Client: How does a binder grip a sheet where exposed nonpolar side chains lie among charged ones? The target is large ribosomal subunit protein uL14 from candidate-phyla bacteria, and the binder is a helical, 75-residue minibinder.

Target sequence: MVQPQSIVQIADNSGAKIGRVFKVLGSSKKRYASIGELVVFSVQKAEPRKAVKKKDVLYGLVVRQRAPFRRKDGTYIRFDENAVVVLDDAKKEPLAGRIFGPVPREIGEKGYQKIISLAPEVV

Starting binder: GDDDDEDRELLDILETKRDNIRDIKTRRTDRRTTRRTELSTIRRSLRTIRDIIDDTTRRTTIRRIIRTILREIDA

Consultant: Covering nonpolar surface generally pays, but stripping water from a charge is costly unless it finds a partner. All structures and binding outcomes here are computed, not measured. Each candidate is compared with the template, the best design so far.

Client: The binder's Ile49, in helix 2, rests against target Val57. Is I49V harmful or helpful?

Consultant: Neither, apparently: predicted binding is about the same, and the template stays. Valine still reaches Val57, so isoleucine's extra carbon seems dispensable.

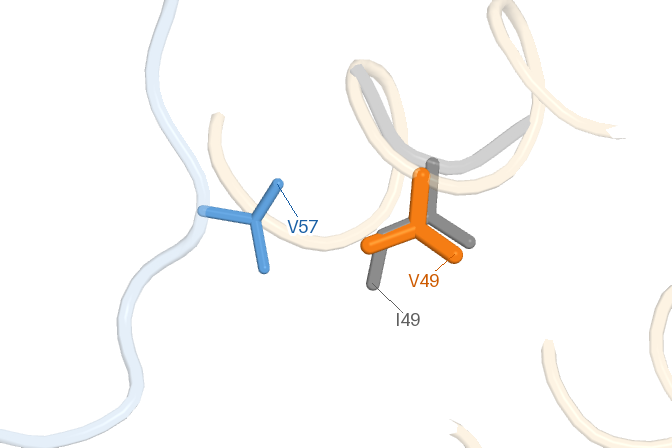
I49V beside target Val57, with the old side chain gray, the new one orange and target residues blue. The close-ups each come from a single predicted structure, whose polar contacts are dashed; the description keeps to bonds found in a majority of the models.

Client: Binder Arg44, in helix 2, forms salt bridges with target Asp88 and Asp89. What is the net effect of R44L?

Consultant: A large predicted gain in binding, and this candidate becomes the template. Leu44 lies against the target's Leu58, Asp89 and Leu95. Covering those leucines probably repays more than salt bridges that must compete with water.

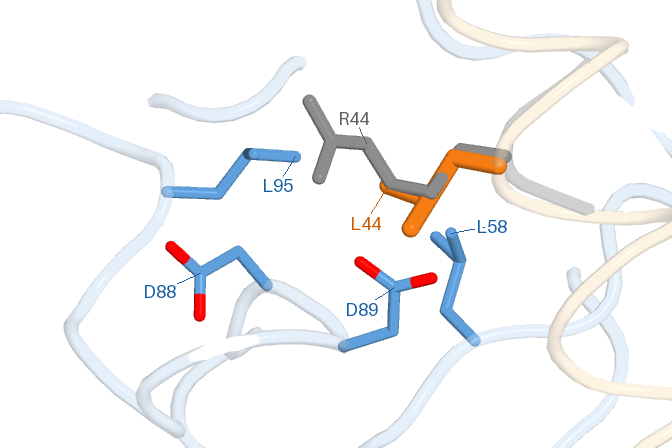
R44L with target Leu58, Asp88, Asp89 and Leu95.

Client: Back to binder Ile49, on target Val57. Will the target be bound less tightly after I49F?

Consultant: Yes, far less tightly in the prediction. No reliable bound arrangement emerges, so there are no contacts to interpret. The ring may be too bulky for a space that accepts isoleucine or valine.

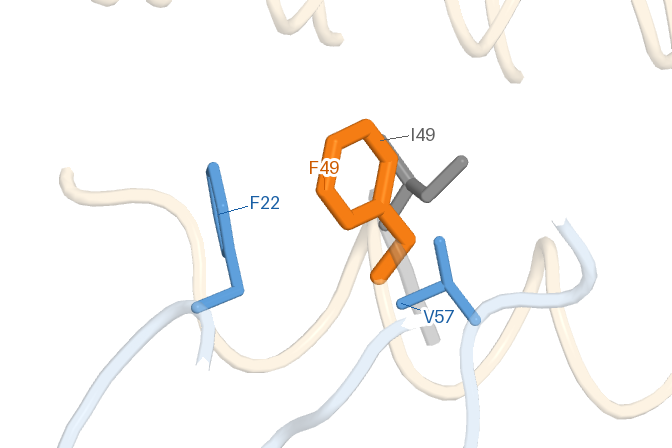
I49F with target Phe22 and Val57.

Client: In the template, Arg47 of helix 2 pairs with target Asp89. How would you characterise R47Y?

Consultant: Unfavourable: modelled binding suffers. Tyrosine finds no lasting contact with the target, and losing the positive partner for Asp89 is the likely cost.

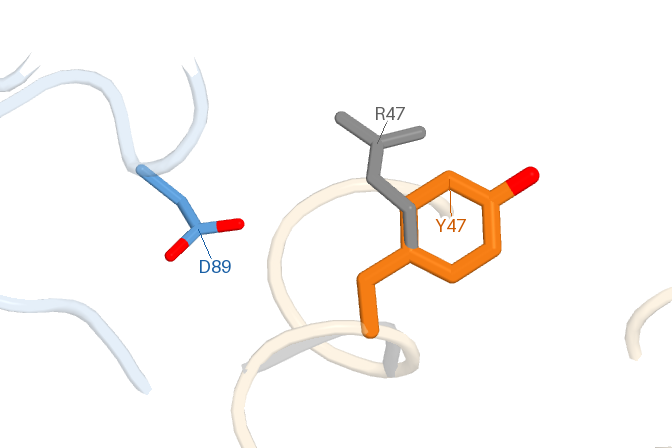
R47Y with target Asp89.

Client: Binder Thr48, also in helix 2, nestles among target Val40, Val57, Leu58 and Tyr59. Is binding increased, decreased or unchanged by T48E?

Consultant: Sharply decreased, by prediction, and the binder cannot be placed with confidence. Glutamate would presumably force a longer, charged side chain into a snug, largely nonpolar spot.

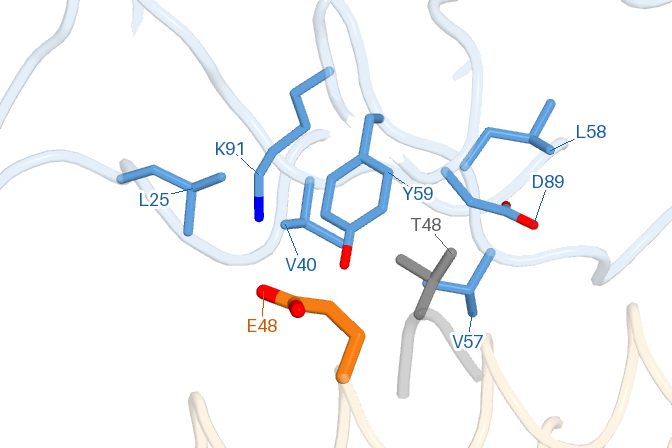
T48E amid target residues including Val40, Val57, Leu58 and Tyr59.

Client: In the binder's helix 1, Lys17 hydrogen-bonds to the target's Lys54 backbone, leans on Lys55 and forms a salt bridge with Asp56. Does K17L hurt or help?

Consultant: Neither, the predictions suggest, so lysine stays. Leucine only grazes Lys55 and Asp56. The lost polar contacts may be worth little more than contacts with water.

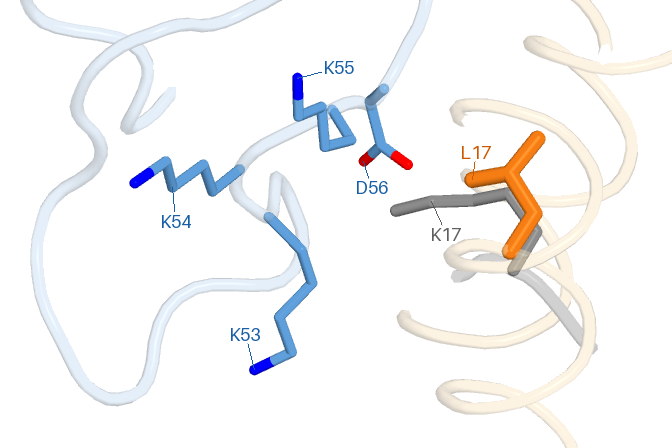
K17L with target Lys53, Lys54, Lys55 and Asp56.

Client: Binder Glu9, in helix 1, pairs with target Arg20 and touches Phe22. What is the net result of E9L?

Consultant: A net loss in computed binding. Leucine keeps the Phe22 contact but cannot form the salt bridge, which suggests that a negative charge near Arg20 is useful.

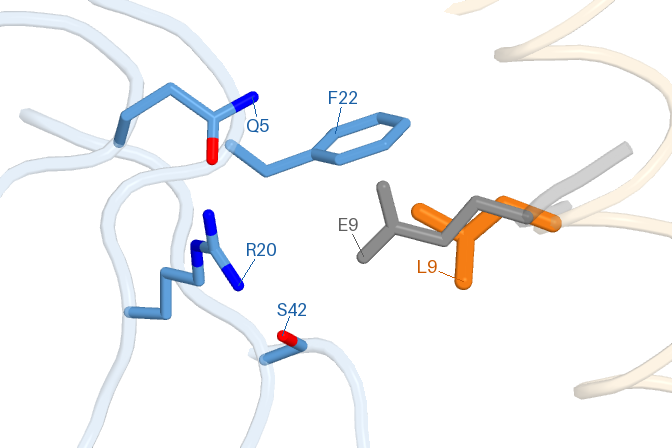
E9L with target Gln5, Arg20, Phe22 and Ser42.

Client: Binder Thr41, in helix 2, meets Ala51 and Val52 in a target loop. Will T41I loosen the grip?

Consultant: No, binding is predicted to be tighter, and this mutation joins R44L in the template. Isoleucine touches the same residues, and its larger hydrocarbon surface probably suits them better than threonine's hydroxyl.

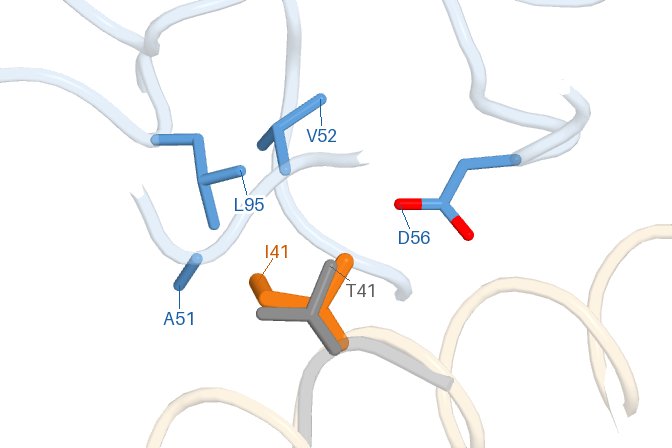
T41I with target Ala51, Val52, Asp56 and Leu95.

Client: Binder Asp51, in helix 2, hydrogen-bonds to target Tyr59. How would you describe the effect of D51N?

Consultant: Neutral: expected binding is essentially unaltered, and aspartate stays. Asparagine keeps the hydrogen bond, which apparently needs no charge.

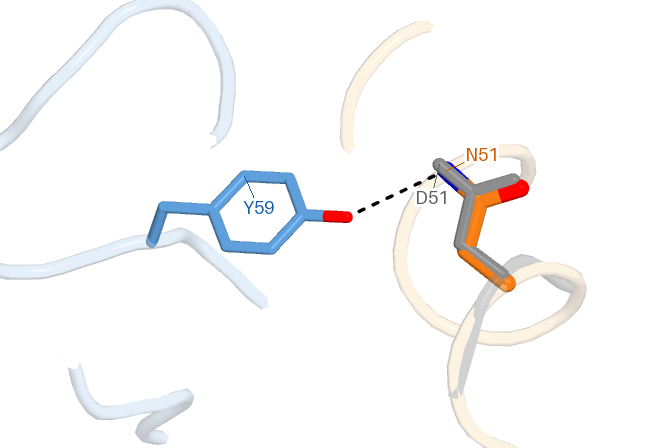
D51N with target Tyr59.

Client: Binder Thr37, in helix 2, touches target Ala51. Does T37R raise binding, lower it or leave it unchanged?

Consultant: It is about unchanged in the prediction, so the template keeps threonine. Arginine also touches Ala51 but finds no partner for its charge, which may be why it adds nothing.

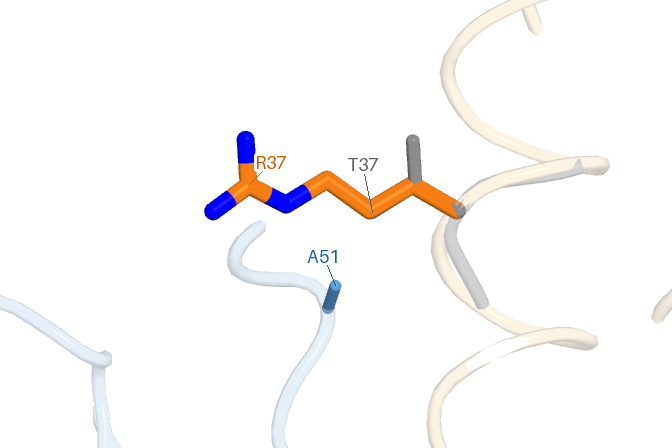
T37R with target Ala51.

Client: Binder Lys17 still engages the target's Lys54 backbone, Lys55 and Asp56. Is K17Q harmful or helpful?

Consultant: Neither, as modelled, and the template stands. Glutamine hydrogen-bonds to the target's Lys55 backbone, and binder Asn20 takes over the Lys54 backbone, while binder Glu9 loses its bridge to target Arg20. These changes may offset one another, though leucine's similar result suggests that position 17 is simply tolerant.

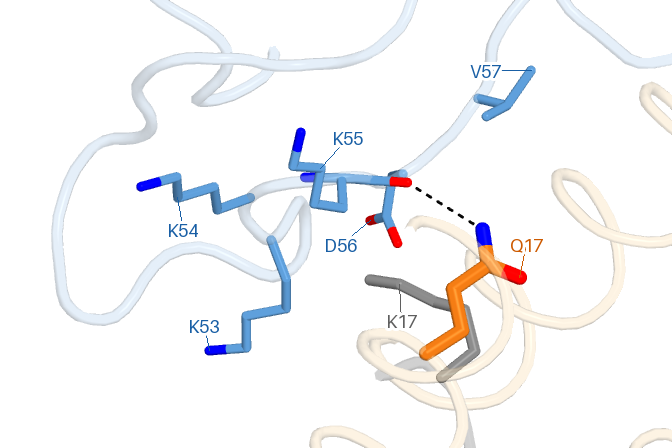
K17Q with target residues Lys53 through Val57.

Client: With Ile41 now in the template, binder Ile49 still sits on target Val57. What is the net effect of I49F here?

Consultant: A large loss in predicted binding again. Phenylalanine scarcely brushes Val57, and binder Glu6 loses contact with target Phe22. The ring probably fits poorly enough to disturb neighbouring contacts.

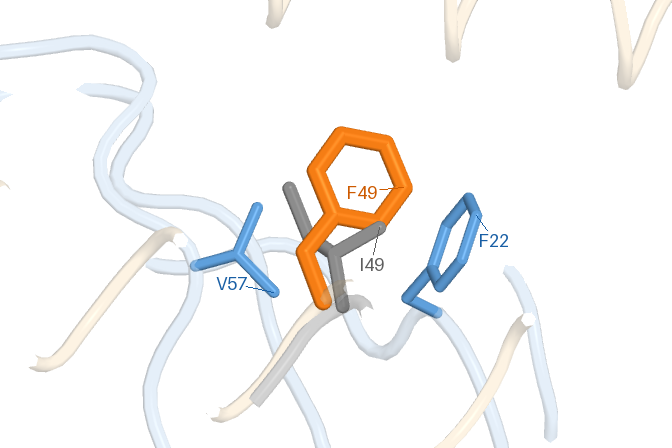
I49F in the Ile41 template, with target Phe22 and Val57.

Client: Binder Leu10, in helix 1, lies against target Phe22. Will the target be held less tightly after L10R?

Consultant: Yes, much less tightly, as computed. Arginine makes no stable target contact. Binder Ile41 gains target Leu95, but binder Glu6 leaves Phe22 and binder Arg47 loses its bridge to target Asp89. Removing nonpolar cover from the aromatic ring is the likely cause.

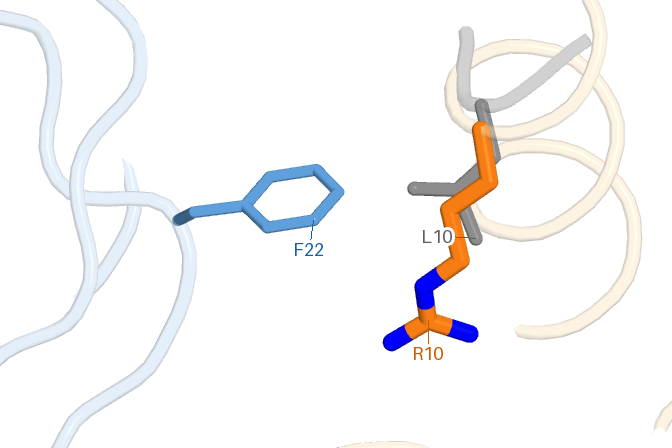
L10R with target Phe22.

Client: Binder Leu44 now contacts target Leu58 and Asp89. How would you characterise L44F?

Consultant: Unfavourable: predicted binding weakens. Phenylalanine keeps Asp89 but loses Leu58. Arginine also lacks that contact, so the position seems to reward a nonpolar shape that fits against Leu58.

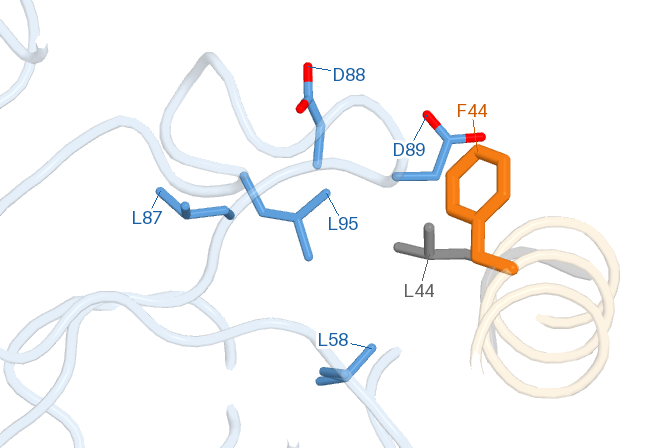
L44F with target Leu58, Leu87, Asp88, Asp89 and Leu95.

Client: Asp54, in a binder loop, only just reaches target Lys23. Is binding increased, decreased or unchanged with D54L?

Consultant: Decreased, according to the prediction. Leucine has no persistent target contact, while binder Ile41 picks up target Leu95. The contacts do not explain the loss, though longer-range attraction to Lys23 could matter.

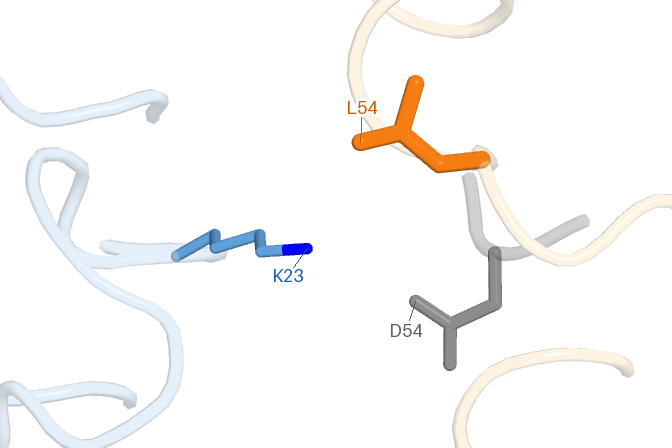
D54L with target Lys23.

Client: Returning to binder Leu10, against target Phe22, does L10K hurt or help?

Consultant: It hurts modelled binding. Lysine makes no sustained target contact. Binder Ile13 now touches Phe22, but binder Glu6 loses that ring and binder Glu38 no longer rests against target Lys53. As with arginine, a charged side chain seems a poor substitute for leucine here.

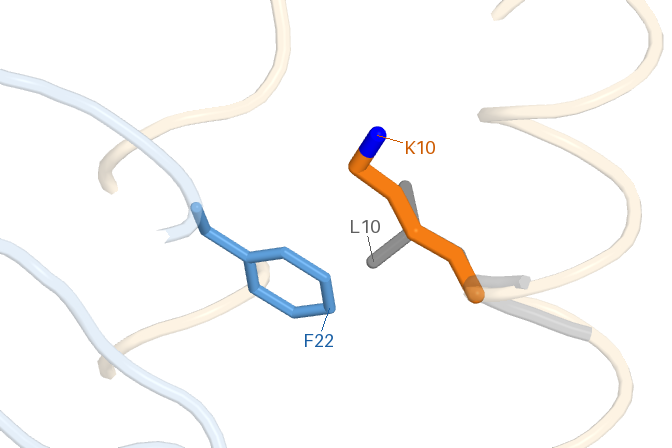
L10K with target Phe22.

Client: Which candidate is best overall?

Consultant: The one carrying R44L and T41I. It is predicted to bind far better than the starting design, with a confidently modelled interface.

Final binder: GDDDDEDRELLDILETKRDNIRDIKTRRTDRRTTRRTELSIIRLSLRTIRDIIDDTTRRTTIRRIIRTILREIDA

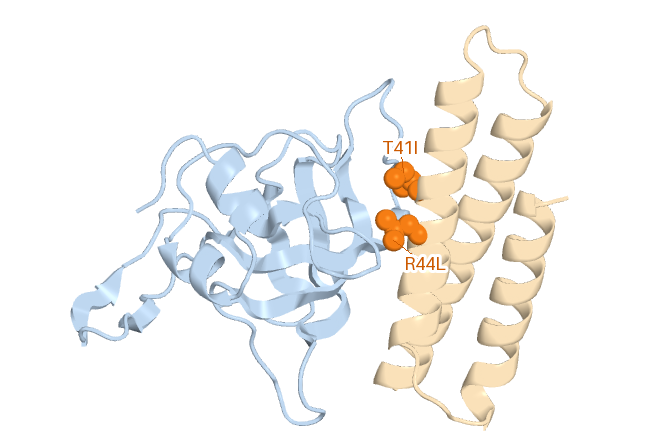
The whole final complex, with the target pale blue, the binder pale orange, and the binder's changed side chains, Leu44 and Ile41, as orange spheres.

Client: So what does this target want from a binder?

Consultant: The predictions favour well-fitted aliphatic side chains on its nonpolar patches: binder Leu44 on target Leu58, Ile41 on target Ala51 and Val52, Leu10 on target Phe22, and isoleucine or valine at 49 on target Val57. Position 48 appears to suit something small and uncharged, like threonine. The binder's Ile13, Ser45 and Ile52 also contact the sheet, but no mutation tests them.

Around that core, they favour keeping binder Glu9 opposite target Arg20, Arg47 opposite target Asp89 and, for less clear reasons, Asp54 in the binder's loop. Binder positions 17, 37 and 51 tolerate the mutations tried, without benefit. The predictions argue against phenylalanine at 44 or 49, a positive charge at 10, and glutamate at 48. Added hydrophobicity seems to pay only where the side chain fits against a nonpolar partner.